Scientist: The target is the putative bacterial HTH-type transcriptional regulator YbaQ: MARLPTHRPPTHPGEILREEFLKPLGMTQRELASRIGVSYPRVNELVQGKRGMTPDTALRLARLFGTTPEFWLQGQLHWDLYHAMHSRKAKAIEKIKPLAVA

The starting minibinder is: MISLAFLEQLAREAEQDVESAIGLIRMLADHKAEKNADAFAEFLRQIYSEFSKSDSAAAKRVLPELEKLYEEFERELEQ

Co-folded model of the target and the binder:
Amino acid sequence: MARLPTHRPPTHPGEILREEFLKPLGMTQRELASRIGVSYPRVNELVQGKRGMTPDTALRLARLFGTTPEFWLQGQLHWDLYHAMHSRKAKAIEKIKPLAVA
Amino acid sequence: MISLAFLEQLAREAEQDVESAIGLIRMLADHKAEKNADAFAEFLRQIYSEFSKSDSAAAKRVLPELEKLYEEFERELEQ
Repeated sequence: MARLPTHRPPTHPGEILREEFLKPLGMTQRELASRIGVSYPRVNELVQGKRGMTPDTALRLARLFGTTPEFWLQGQLHWDLYHAMHSRKAKAIEKIKPLAVA
Repeated sequence: MISLAFLEQLAREAEQDVESAIGLIRMLADHKAEKNADAFAEFLRQIYSEFSKSDSAAAKRVLPELEKLYEEFERELEQ
């Protein structure tokens, strides 16, 4: 059994950004893009879940919103781990034998 | 109403850097208070409930700040 920390699918960090930051603050995606110095398509693809949260974007969001960059990167990590552990490759991963400890 | 996923992320943020979590909570609470009292109260209730599940050092730091926000809000309603 994989060491997944949660049994339910995580929320993509772009969804957290849209629903818990942009909407409550009344900030548009274009305004966000302008404030953090990235293109509008980059923000749009992130909030739609079509683009992953990168360290560069996490640092920019952390600066703007006063979070740690880990806030955003841990969201991406949980997303990526969940999907990897539920992929076709999961069986190959489960077959890797832990190093024996005598 | 904030999502369970966000509440869990906020709890993790508090374990990582409690001051960042408190700052974020205050910023979002202040913004919700500008919109209406019910939004403010529900926001704080959800966060208080989440952090009350734990005896962590982070919870011990966050809960008193939430209580201060509730007290400030109650005083404003009485005026």

Colleague: All structures and binding effects here are inferred by computation, not observed.

Scientist: Taking the starting binder as the template, meaning the best design so far, is S3R likely to strengthen binding?

Colleague: No, it probably weakens it. Ser3, in the binder's first helix, hydrogen-bonds to the target's Glu20. Arginine reaches instead to Glu19 and Glu15, forming a salt bridge with the latter, and binder Ile2 loses Glu20 too. The new charge pair apparently doesn't repay those losses.

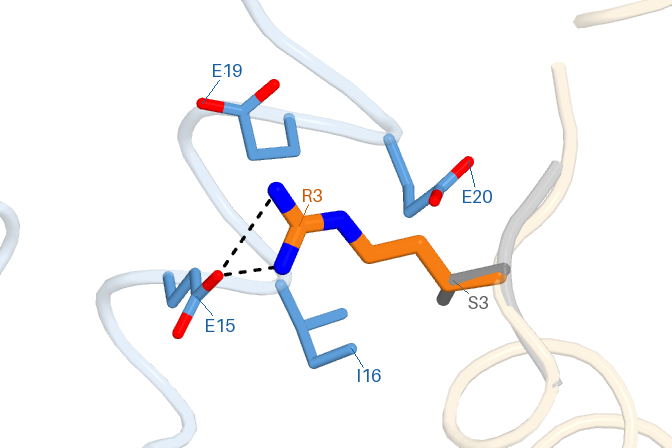
S3R near the target's Glu15, Glu19 and Glu20, with the old side chain gray, the new one orange and target residues blue. Throughout, dashed lines are the polar contacts of just the one model drawn; the text goes by what most predictions agree on, which may be fewer bonds.

Scientist: Is Q9R enhancing, neutral or detrimental for affinity?

Colleague: Strongly detrimental, by prediction. Binder Gln9 lies against the target's Ile16 and Phe71 and hydrogen-bonds to the Phe71 backbone. The mutant has no reliably modelled placement, perhaps because a charge suits this greasy patch poorly.

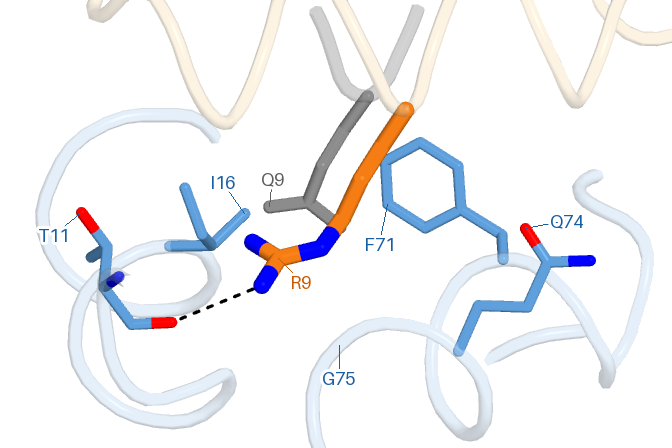
Q9R beside the target's Ile16, Phe71 and Gln74.

Scientist: True or false: relative to the template, R12K with L24K would favor binding.

Colleague: False; the pair is predicted to disfavor it heavily. Binder Arg12 rests on target His78, and Leu24, in the binder's second helix, on target Phe21. The mutant can't be docked with confidence. Putting lysine against an aromatic patch may be costly, but neither mutation is tested alone.

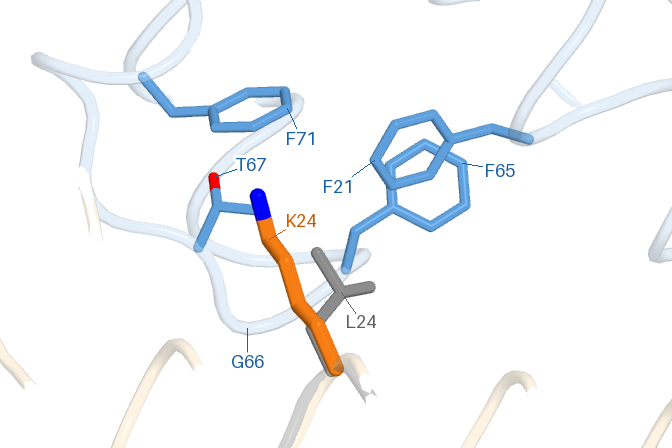
L24K, overlaid on the earlier design's pose, near the target's Phe21, Phe65 and Phe71.

Scientist: How does F6L alter recognition of the target?

Colleague: Predicted recognition worsens sharply. Binder Phe6 nestles among the target's Ile16, Glu20, Phe21 and Phe71, and with leucine the binding mode becomes uncertain. Hydrophobicity alone seems insufficient; the site probably needs the ring's size and shape.

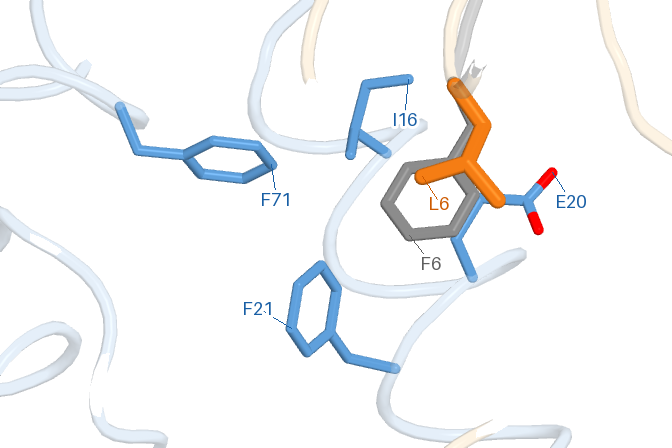
F6L among the target's Ile16, Glu20, Phe21 and Phe71.

Scientist: True or false: with S3R, L10P and K35L, the binder no longer binds as well as the template.

Colleague: True, it is expected to bind far less well. In the template, Ser3 bonds to target Glu20, while Leu10 and Lys35 only graze target Phe71 and Pro24. No dependable complex emerges. Proline could disrupt the first helix, though the blame can't be assigned.

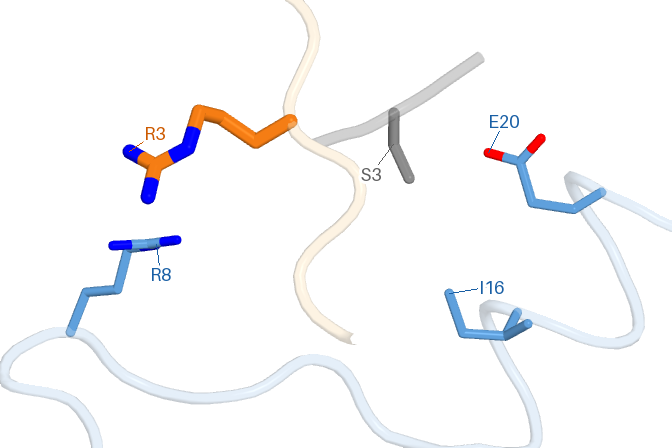
S3R, overlaid on the earlier design's pose, near the target's Ile16 and Glu20.

Scientist: I need a binder at least as good as the template. Does I2H with S20L clear that bar?

Colleague: No, it is predicted to fall far short. Binder Ile2 leans on target Glu20, and Ser20 skims the target's loop from Gly66 to Thr68. Leucine might crowd that loop, or histidine replace isoleucine poorly; the mutant's placement is too uncertain to tell.

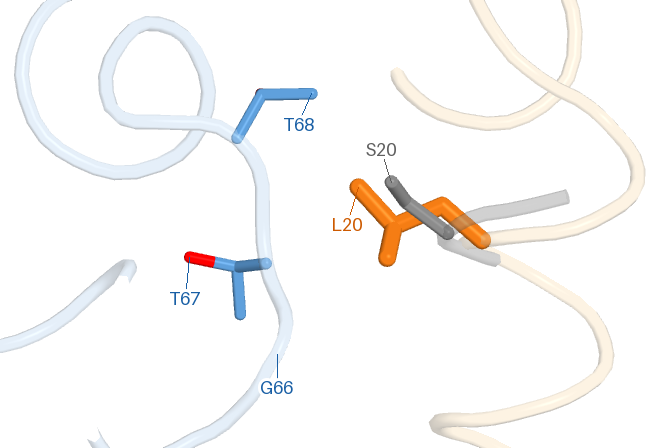
S20L beside the target's Gly66, Thr67 and Thr68.

Scientist: Is H31A likely to strengthen binding?

Colleague: Yes, likely by a wide margin. His31, in the binder's second helix, hydrogen-bonds to the backbone of target Pro24 and touches Leu25. Alanine gives up the bond but keeps Leu25, and binder Lys35 settles against Pro24. A smaller side chain may let the helix seat better. This mutant becomes the template.

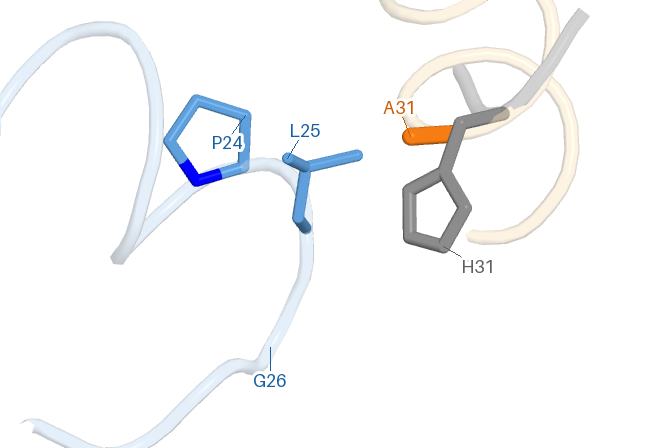
H31A beside the target's Pro24, Leu25 and Gly26.

Scientist: How would you classify R12Q, D17T and K32W together?

Colleague: As highly detrimental to predicted affinity. Trp32 gains contact with target Pro24, but Thr17 largely loses the aspartate's contact with target Thr68, and position 12 stays marginal. Binder Ile2 and Leu28 also leave target Glu20 and Leu25, so the scattered losses may outweigh the gain.

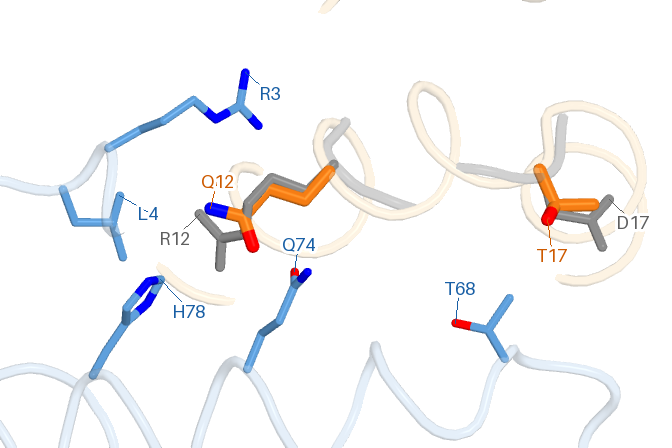
R12Q and D17T with the target's Thr68, Gln74 and His78.

Scientist: True or false: Q16E would favor binding.

Colleague: False; it is predicted to disfavor it. Binder Gln16 hydrogen-bonds to target Gln74, which glutamate only brushes. Glutamate can't donate a hydrogen bond, and the target's nearby Glu70 may repel it.

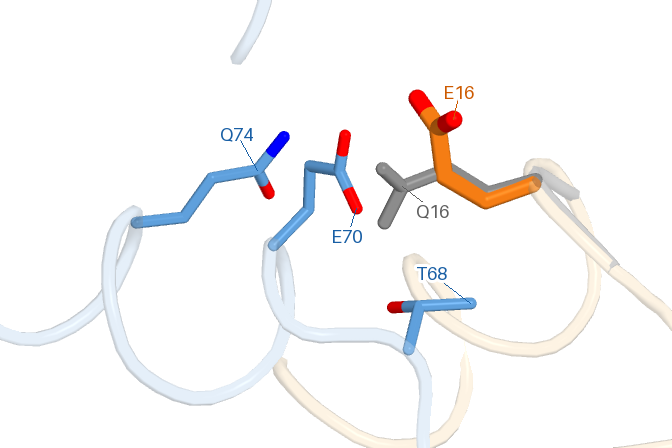
Q16E near the target's Thr68, Glu70 and Gln74.

Scientist: What do S3R and Q9L together do to recognition?

Colleague: Modelled recognition improves. Leu9 gives up glutamine's backbone hydrogen bond but lies across the target's Phe71, Gln74 and Gly75. This time Arg3 forms its salt bridge with target Glu20. Binder Ile2 shifts to target Thr11 and Glu19, and Lys35 bonds to the Pro24 backbone. Since S3R alone hurt an earlier template, leucine's nonpolar fit may be what helps, but it isn't isolated. Both mutations enter the template.

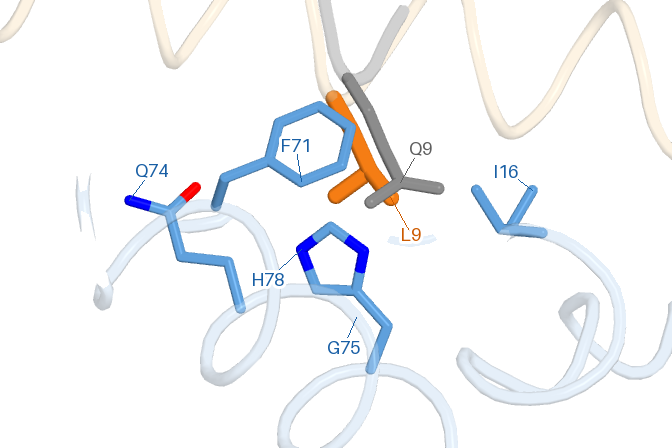
Q9L against the target's Phe71, Gln74 and Gly75.

Scientist: True or false: with A5G and L9M, the binder no longer matches the template.

Colleague: True, it is predicted to bind less well. Met9 keeps target Phe71 but trades Gln74 and Gly75 for Ile16. Gly5, like alanine, hardly reaches the target and may loosen the helix. Binder Arg3 also loses its salt bridge, and Ile2 and Met27 lose target Thr11 and Phe65.

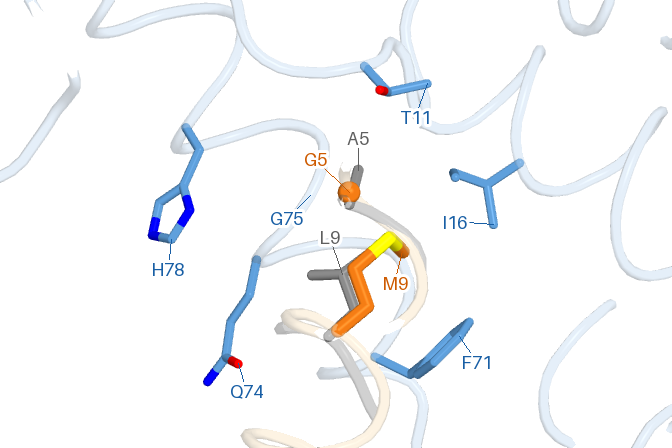
L9M and A5G with the target's Thr11, Ile16, Phe71 and Gln74.

Scientist: Is the L10W and L24W mutant at least as good as the template?

Colleague: No, the prediction puts it far below. Binder Leu24 fits against the target's Phe21, Thr67 and Phe71, with Leu10 at the edge of Phe71. The mutant finds no convincing orientation, possibly because two tryptophans overfill that space.

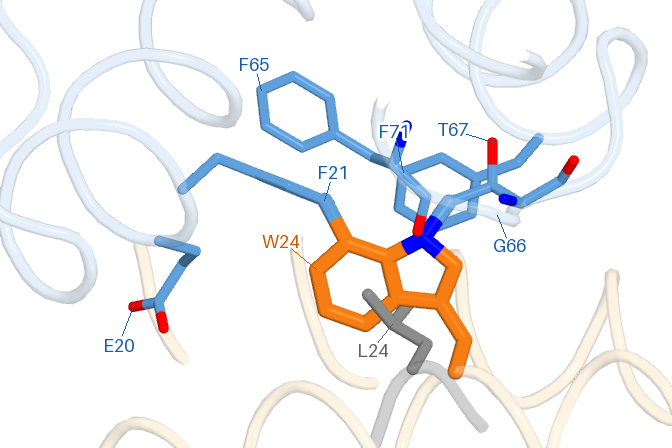
L24W among the target's Phe21, Thr67 and Phe71.

Scientist: Is E13D likely to strengthen binding?

Colleague: No, it probably weakens it. Aspartate keeps the hydrogen bonds to target Thr68, both backbone and side chain, but loses Thr67. Binder Leu24 also leaves target Phe71, and Lys35 the Lys23 backbone. The shorter side chain may shift the binder to keep its bonds.

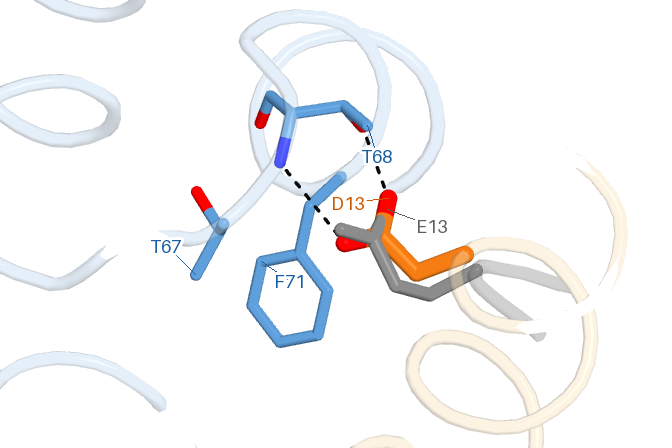
E13D beside the target's Thr67, Thr68 and Phe71.

Scientist: Enhancing, neutral or detrimental: I2K with A31W?

Colleague: Severely detrimental, as computed. Binder Ile2 contacts the target's Thr11, Glu15, Ile16 and Glu19, and Ala31 sits against Leu25. The mutant's pose is unresolved. Bulk at 31 is a plausible cause, given the gain from alanine, but Lys2 may contribute.

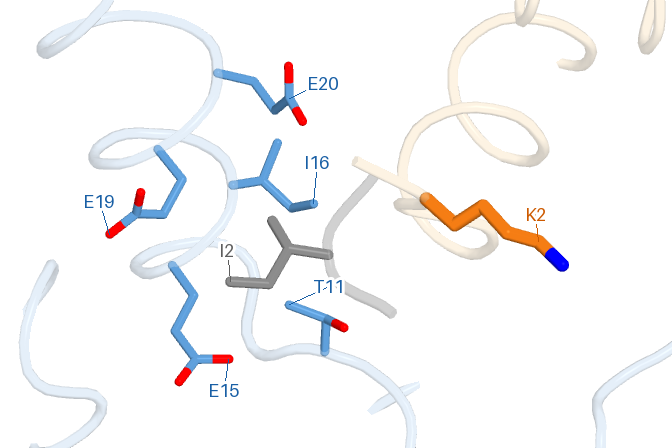
I2K, overlaid on the earlier design's pose, near the target's Thr11, Glu15, Ile16 and Glu19.

Scientist: True or false: A5I, A31L and K35E together would favor binding.

Colleague: False; predicted binding suffers badly, and no trustworthy arrangement emerges. Binder Lys35 donates hydrogen bonds to the backbone of target Lys23 and Pro24, which glutamate cannot do. Leu31 might crowd target Leu25, and Ile5 adds bulk near Thr11 and Ile16. Any could matter.

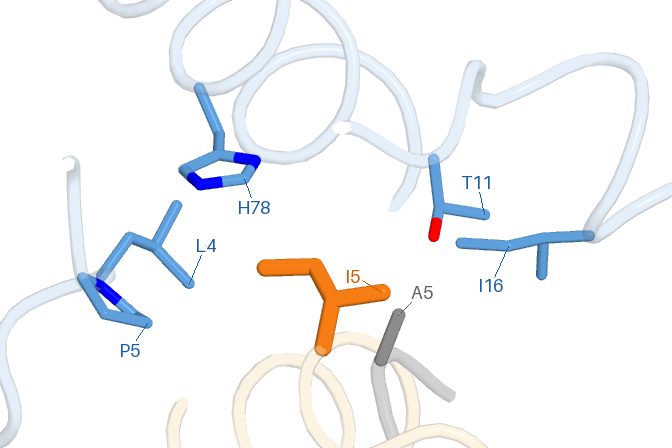
A5I near the target's Thr11 and Ile16.

Scientist: How do R12Y and M27F change recognition?

Colleague: It gets much worse in the prediction. Tyr12 keeps target Gln74 and adds Glu70, Phe27 retains methionine's contacts with target Leu25 and Phe65, and binder Leu28 moves from Leu25 to Phe21. These modest changes don't explain the drop.

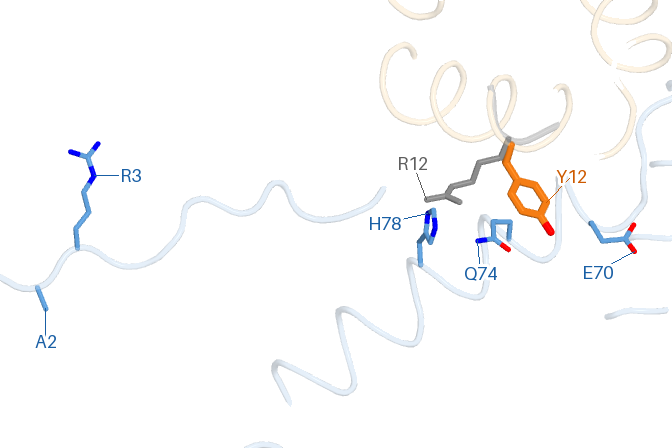
R12Y near the target's Glu70, Gln74 and His78.

Scientist: True or false: with I2A, A5D and E13D, the binder no longer binds as well as the template.

Colleague: False; it is expected to bind about as well. Asp5 forms a salt bridge with target Arg8 and hydrogen-bonds to Thr11, where alanine did little. Ala2 loses target Glu15 but bonds to Thr11 through its backbone. Asp13 again loses Thr67, and the binder's Leu24 and Met27 shed contacts. Gains near the N-terminus may offset those losses. The template stays.

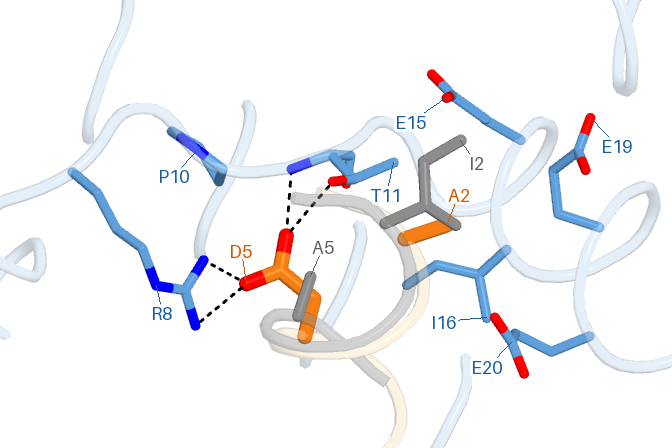
I2A and A5D with the target's Arg8, Thr11, Ile16 and Glu19.

Scientist: Does R3P with R12H at least equal the template?

Colleague: No, it is predicted to fall well short. Pro3 still touches target Glu20 but can't form the salt bridge, and binder Ile2 loses target Thr11 and Glu19. His12 keeps Gln74 and adds the target's Met1. The weakened N-terminal grip may be responsible, though neither mutation is isolated.

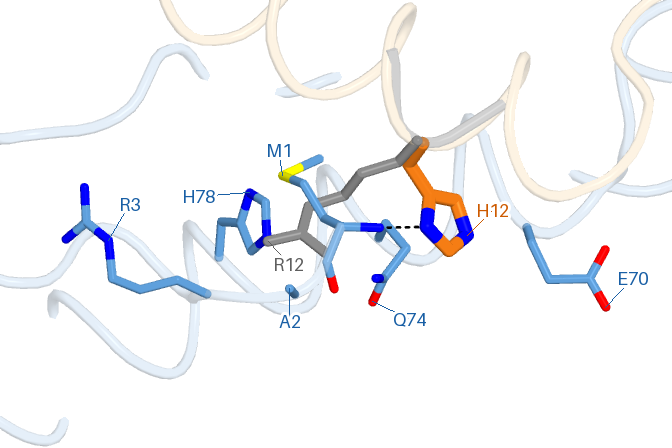
R12H near the target's Met1, Glu70 and Gln74.

Scientist: Are A5D, Q16R and S20A together likely to strengthen binding?

Colleague: Yes, likely. Asp5 again pairs with target Arg8 and hydrogen-bonds to Thr11, and binder Met1 now touches Arg8. Arg16 keeps glutamine's contact with target Glu70 and adds hydrogen bonds to Thr68 and Gln74. Ala20, like serine, only skirts Gly66. Both new charges seem to complement their surroundings, though the credit can't be divided. This mutant becomes the template.

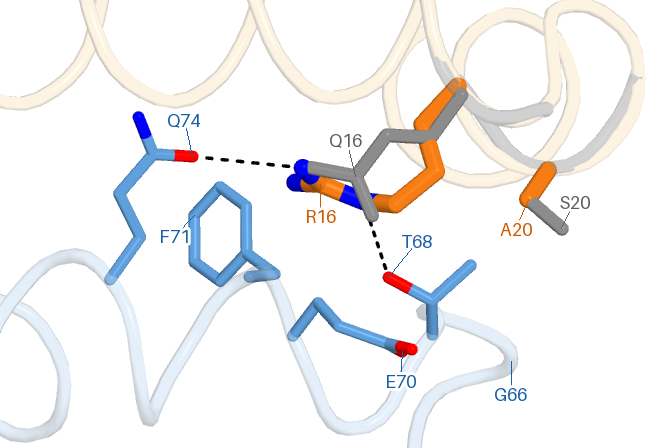
Q16R and S20A with the target's Gly66, Thr68, Glu70 and Gln74.

Scientist: Which design is best overall?

Colleague: That one, carrying S3R, A5D, Q9L, Q16R, S20A and H31A. It is predicted to bind far better than the start, with a confidently modelled interface: MIRLDFLELLAREAERDVEAAIGLIRMLADAKAEKNADAFAEFLRQIYSEFSKSDSAAAKRVLPELEKLYEEFERELEQ

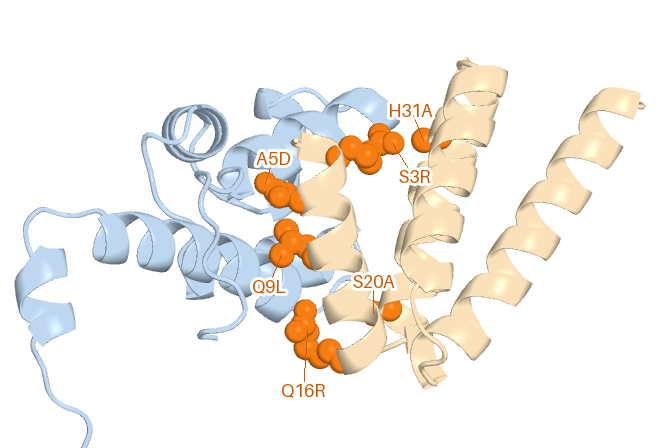
The final complex, with the target pale blue, the binder pale orange and side chains that differ from the start as orange spheres.

Scientist: What does this target want from a binder?

Colleague: The predictions favor a nonpolar center: aromatic Phe6 among the target's Ile16, Phe21 and Phe71, flanked by leucines at binder positions 9 and 24. Along the second helix, they favor Met27, Leu28 and a small Ala31 against target Leu25, with Lys35 donating hydrogen bonds to the neighboring backbone.

Around that center, they favor matched polar groups: binder Arg3 for target Glu20, Asp5 for Arg8 and Thr11, full-length Glu13 for Thr68, and Arg16 for Thr68 and Gln74. Several of these come only from combined mutations, and Arg3 depends on its context.

They argue against shrinking Phe6 or Glu13, putting arginine at 9, or placing an acid at 16. Less certainly, they disfavor charge at 24, bulk at 10, 24 or 31, and proline in the first helix.